# Tuning a minibinder against MopA

Target, the molybdenum-pterin-binding protein MopA from Candidatus Brocadiales (possibly a single domain): MFVTHFCFYNRYSFYLTPLCQYRYNASGLMKVKFKIWMEQDGSVAFAEGRRMLLEAVDRLGSLNAAAKELGMSYRAAWGKIKATEKTLGMKLLDVTTGGKGGGGAKLTREARELVSFYNSYMQKISLIAEKEFKLMFKQK

Starting binder, 74 residues: QKRVLRVEVFIIFDDDDDDDEDRLLRLADEFYKKVRKVFKERFDDDFDDFFVTVYVVNRKDARAAPRRFRRFFQ

The site has two main parts. The binder's first strand pairs, backbone to backbone, with the target strand running from Lys31 to Gln40. Beside it, the binder's first helix lies against a largely hydrophobic helical face of the target, from Phe117 to Phe137.

Every structure and effect described here comes from computational prediction, and none has been measured. Each variant carries mutations in the binder and is compared with the current lead, initially the starting sequence.

## The paired strands

E8M/F13L gives a predicted loss. In the starting binder, Glu8 hydrogen-bonds through its backbone to the target's Lys35 and rests against Trp37, while Phe13 meets the target's Tyr24 and Met30. The variant cannot be placed reliably on the target, so its new contacts are unknown and either mutation could be responsible.

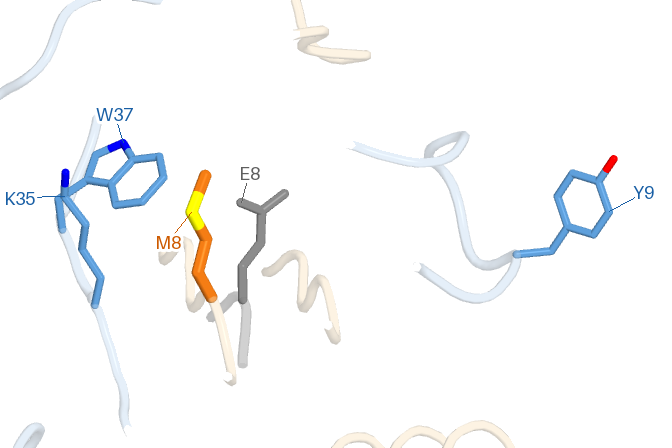
E8M near the target's Tyr9, Lys35 and Trp37, with the old side chain gray, the new one orange and target residues blue. These views use one predicted model apiece and draw its polar contacts as dashes; the text goes by what most predictions agree on, which may be fewer bonds.

E8V/E30D is also expected to reduce affinity, again without a trustworthy pose. The binder's helix residue Glu30 only grazes the target's Met136, making Glu8 the likelier sensitive position. Valine generally suits strands, but lacks glutamate's reach and charge.

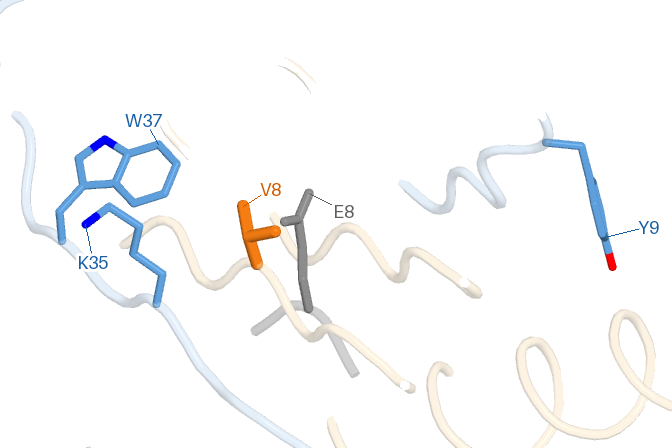
E8V beside the target's Tyr9, Lys35 and Trp37.

With V9L/R68Y, predicted binding is improved. The binder's Leu9 contacts the target's Phe34, as valine did, and position 68, in the second helix, has no stable contact before or after. The binder resettles: its Leu5 gains the target's Ile36 and Tyr121 and its Phe31 gains Val32, while its Leu24 and Leu27 lose Tyr24 and Met136, respectively. Leucine may fill this hydrophobic seam better, though its effect is not isolated. This variant becomes the current lead.

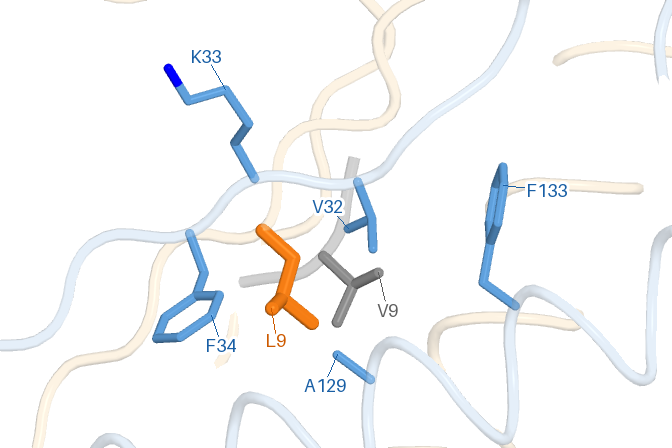
V9L among the target's Val32, Lys33, Phe34, Ala129 and Phe133.

## The first helix and its flanking loops

K40E/F47R brings a large predicted loss. The binder's Lys40 has no lasting target contact, but Phe47, just past the helix, nestles against the target's Met38, Phe117 and Tyr121. No reliable pose emerges, plausibly because charged arginine is a poor fit for that hydrophobic cluster.

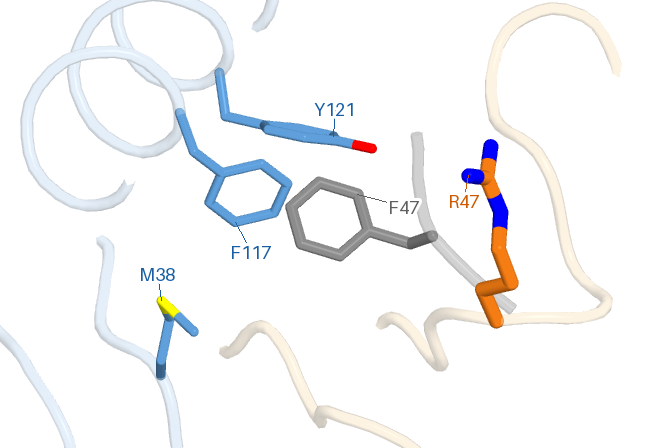
F47R with the target's Met38, Phe117 and Tyr121.

Predicted binding is reduced by D18E/D46L. In the binder's acidic loop, Glu18 forms a new backbone hydrogen bond with the target's Tyr24. At the helix end, however, the binder's Asp46 touches the target's Phe117 and hydrogen-bonds to Tyr121, whereas leucine merely leans on Tyr121. Losing that polar partner may outweigh the added loop contact.

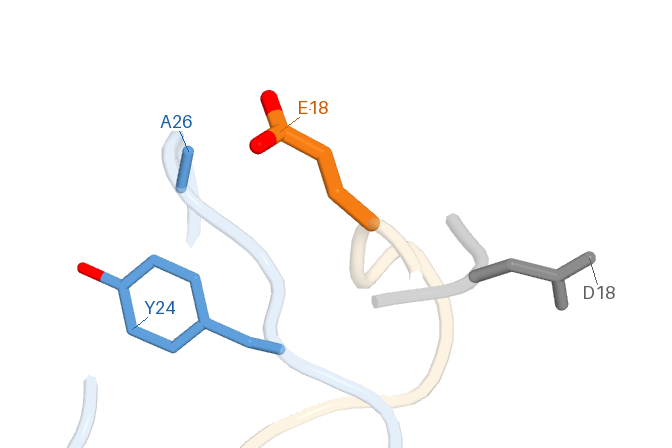
D18E near the target's Tyr24 and Ala26, with the old binder overlaid on the new pose.

A28S/F69I is expected to enhance affinity. The binder's Ser28, in the first helix, brushes the target's Phe137, while position 69, in the second, has no stable contact in either form. As the pose adjusts, the binder's Ile11 reaches Phe137 and its Asp17 pairs with the backbone of the target's Arg23. Any benefit seems indirect, and both mutations join the current lead.

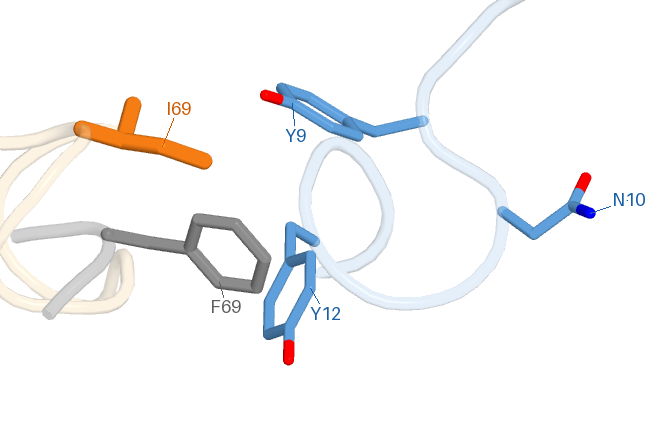
F69I with the target's Tyr9, Asn10 and Tyr12.

For L27E/F47L, the predicted loss is large. The binder's Leu27 touches the target's Tyr24 and Phe137; glutamate keeps only Phe137, putting a charge beside a nonpolar ring. The binder's Leu47 retains the target's Tyr121 but loses Met38 and Phe117. Hydrophobicity alone may not suffice at position 47, although both mutations could contribute.

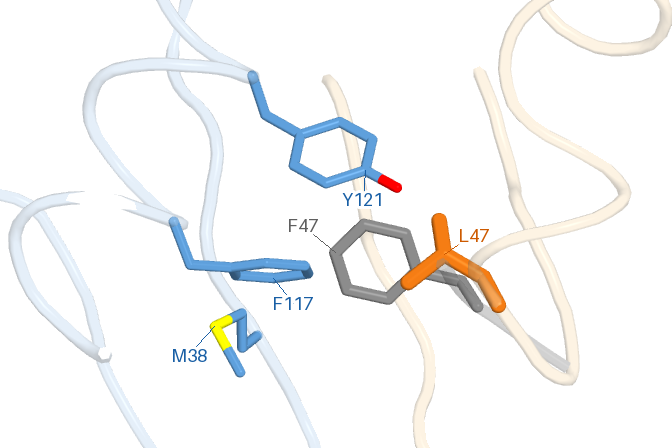
F47L facing the target's Met38, Phe117 and Tyr121.

D18E/Y32Q leaves predicted binding essentially unchanged, and the current lead stays. The binder's Asp18 now pairs with the backbone of the target's Tyr22 and Arg23, and glutamate gives up these contacts, as well as those of neighboring loop residues. Helix position 32 has no stable contact either way. These loop interactions therefore appear dispensable.

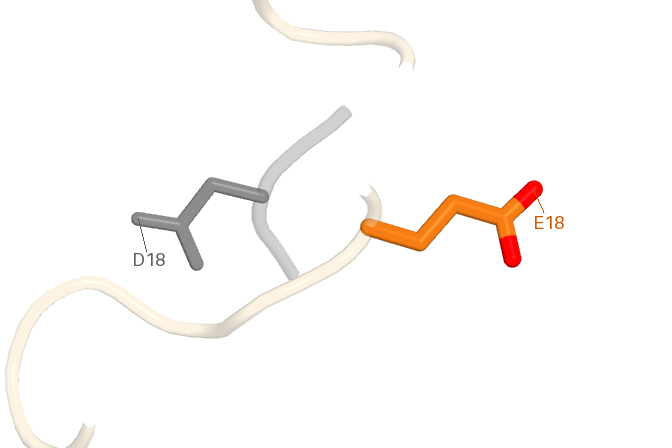
D18E, with the old binder overlaid on the new pose and no target residue close enough to draw.

## Side chains along the strand and helix

E8A/A65L is expected to reduce affinity. The binder's Ala8 preserves the backbone bond to the target's Lys35 but no longer reaches Trp37, and loop position 65 stays out of steady contact. Together with the methionine and valine variants, this suggests that glutamate supplies something beyond strand pairing, perhaps its combination of length and charge.

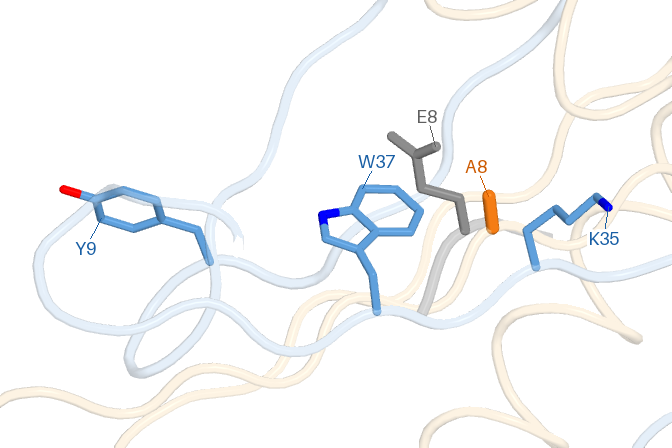
E8A next to the target's Tyr9, Lys35 and Trp37.

A predicted loss also follows F10L/D29E. Like phenylalanine, the binder's Leu10 pairs with and lies against the target's Lys33, but it loses Phe34. The binder's Glu29, in the helix, only skims the target's Phe6. The ring at position 10 may provide a broader packing surface, and new contacts elsewhere evidently do not compensate.

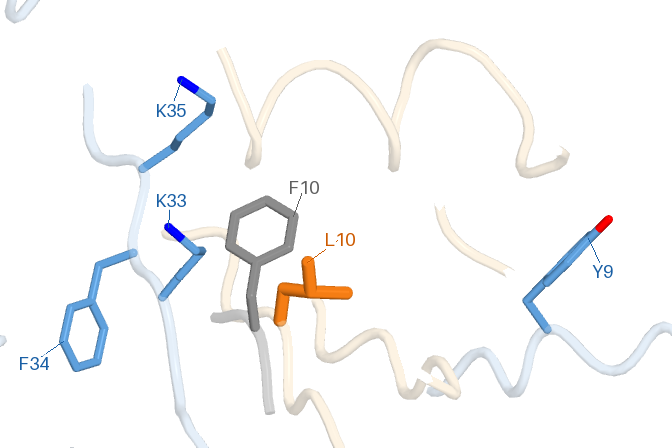
F10L with the target's Tyr9, Lys33, Phe34 and Lys35.

K2R/R6K reduces predicted binding. The binder's Arg2 keeps its backbone bonds to the target's Asp41, and Lys6 keeps both the pairing with the target's Trp37 and the salt bridge to Glu39. The acidic loop loses contacts, but D18E/Y32Q tolerated similar losses, so the contacts do not explain this result.

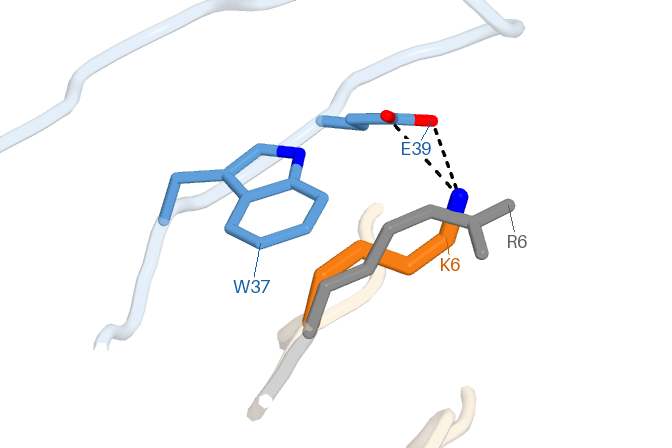
R6K alongside the target's Trp37 and Glu39.

Affinity is expected to fall with F13Y/Y32F. The binder's Phe13, at the strand's end, now touches the target's Cys20, Tyr22 and Met30, and tyrosine retains only Met30. Position 32 still has no stable contact. Since the leucine variant also fared worse, phenylalanine's size and nonpolar ring may both matter at position 13.

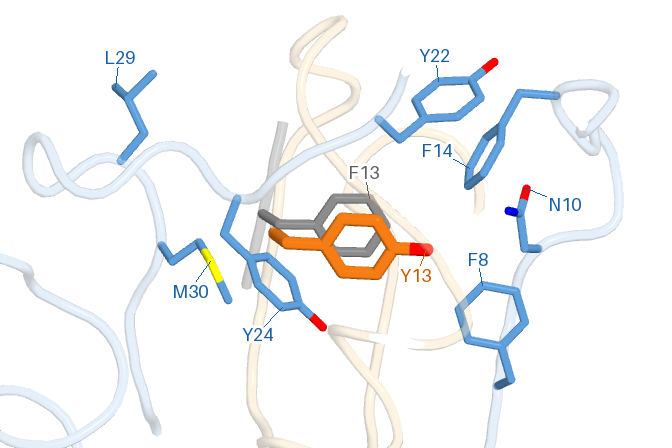
F13Y with nearby target residues including Tyr22, Tyr24 and Met30.

R6N/F31Y yields a predicted gain. The binder's Asn6 stays paired with the target's Trp37 but surrenders the salt bridge to Glu39, which thus seems nonessential. In the helix, the binder's Tyr31 keeps phenylalanine's contacts with the target's Val32, Glu132, Phe133 and Phe137, adds Ala129 and Met136, and hydrogen-bonds to the backbone of Ala129. A ring that packs while satisfying its hydroxyl is a plausible source of the gain, though Asn6 may contribute. Both mutations enter the current lead.

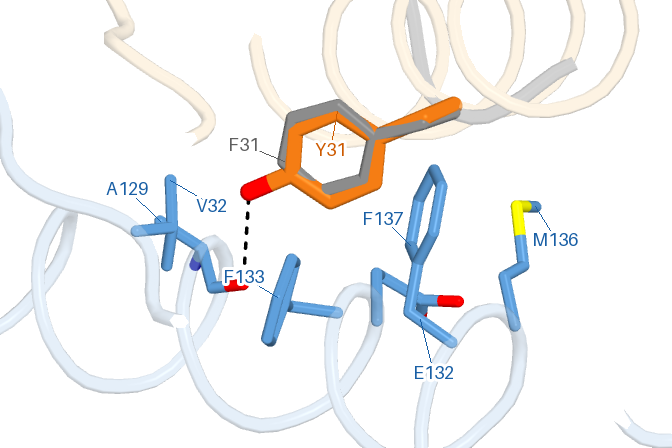
F31Y among the target's Val32, Ala129, Glu132, Phe133, Met136 and Phe137, with the old binder overlaid on the new pose.

With V35L/Q74R, predicted binding is reduced. The binder's Leu35, in the helix, adds the target's Ile128 to valine's contact with Glu132, while terminal position 74 remains without a steady partner. The pose moves, and the binder's Phe10 loses its packing against the target's Lys33. The bulkier side chain may disturb the fit despite touching more.

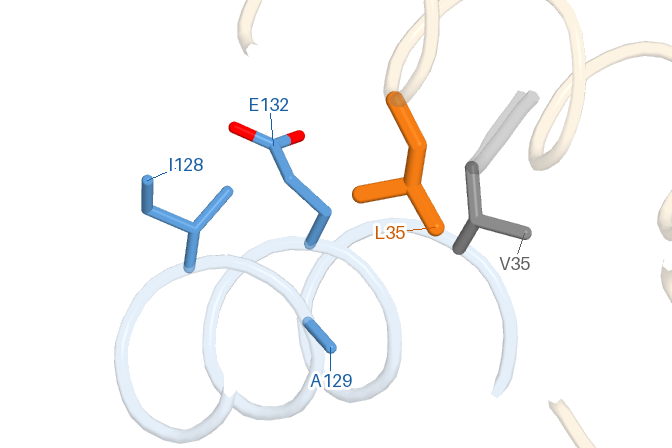
V35L against the target's Ile128, Ala129 and Glu132.

R3K/V7I makes no appreciable difference to predicted binding and is not carried forward. On the binder's strand, Lys3 grazes the target's Glu39 and Gln40 as arginine does, and Ile7 meets the target's Ile36 and Ile125 as valine does. Both swaps preserve the chemistry, which may explain the tolerance.

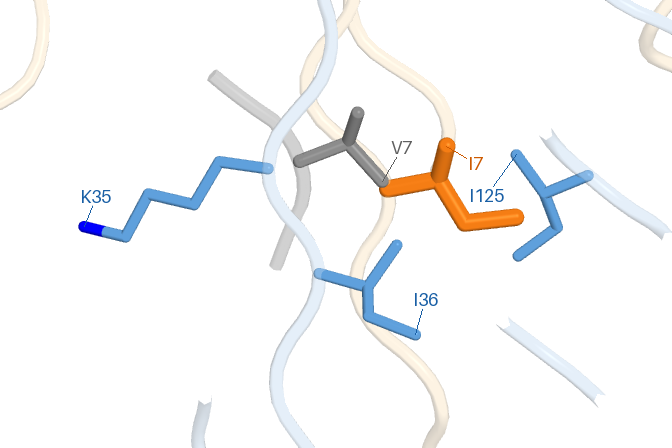
V7I with the target's Lys35, Ile36 and Ile125.

## The interface rim and second strand

R3I/F47Y is expected to reduce affinity sharply. The binder's Ile3 remains marginal to the target's Glu39 and Gln40. Its Tyr47 keeps the target's Phe117 and Tyr121 but loses Met38, and neighboring Asp46 loses Phe117. Unlike at position 31, the hydroxyl finds no hydrogen-bond partner on the target. With the arginine and leucine variants, this points to a close fit for phenylalanine.

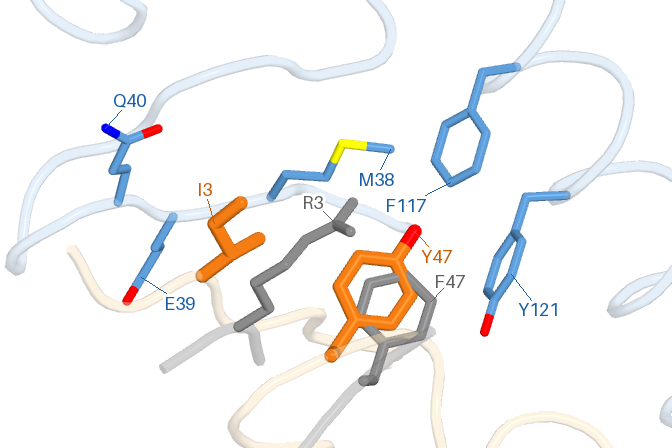
F47Y and R3I with the target's Met38, Glu39, Gln40, Phe117 and Tyr121, the old binder overlaid on the new pose.

V52I/V54A produces a predicted loss. On the binder's second strand, position 52 has no stable target contact, and Ala54 loses valine's faint contact with the target's Phe6. Further away, the binder's Leu9 loses the target's Phe34, and its Ile11 loses Phe133 and Phe137. Altered packing within the binder may be shifting the first strand.

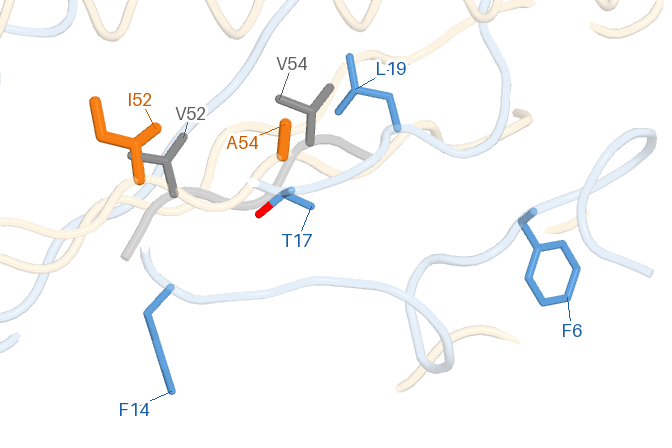
V54A and V52I near the target's Phe6, Phe14, Thr17 and Leu19.

## What MopA wants from a binder

The best design carries R6N/V9L/A28S/F31Y/R68Y/F69I, with a large predicted gain over the start and a confidently modelled interface.

Its sequence: QKRVLNVELFIIFDDDDDDDEDRLLRLSDEYYKKVRKVFKERFDDDFDDFFVTVYVVNRKDARAAPRYIRRFFQ

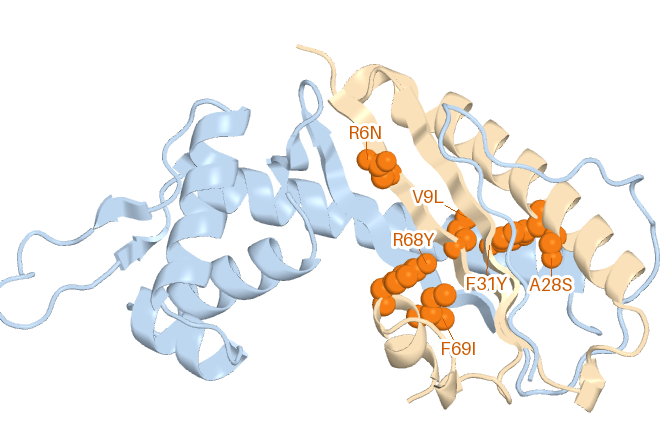
The whole final complex, with the target pale blue, the binder pale orange and side chains that differ from the start as orange spheres.

Because mutations came in pairs, individual preferences remain inferences. The predictions favor a binder strand paired with the target's Lys31 to Asp41, with aliphatic side chains at positions 5, 7, 9 and 11 facing the hydrophobic seam. They favor keeping the binder's Glu8 against the target's Trp37, along with phenylalanines at positions 10 and 13.

Along the binder's helix, they favor nonpolar Leu27, Tyr31 bonded to the backbone of the target's Ala129, and compact Val35. The binder's Phe39 and Phe43 cover the target's Ile125 and Ile128, though neither was varied. At the helix end, the preference is for Asp46 bonded to the target's Tyr121 and, most clearly, Phe47 against the target's Met38, Phe117 and Tyr121.

The predictions argue against replacing Phe47, placing charge on the hydrophobic face or trimming the binder's Val54. They give little reason to protect the acidic loop's contacts or the salt bridge to the target's Glu39.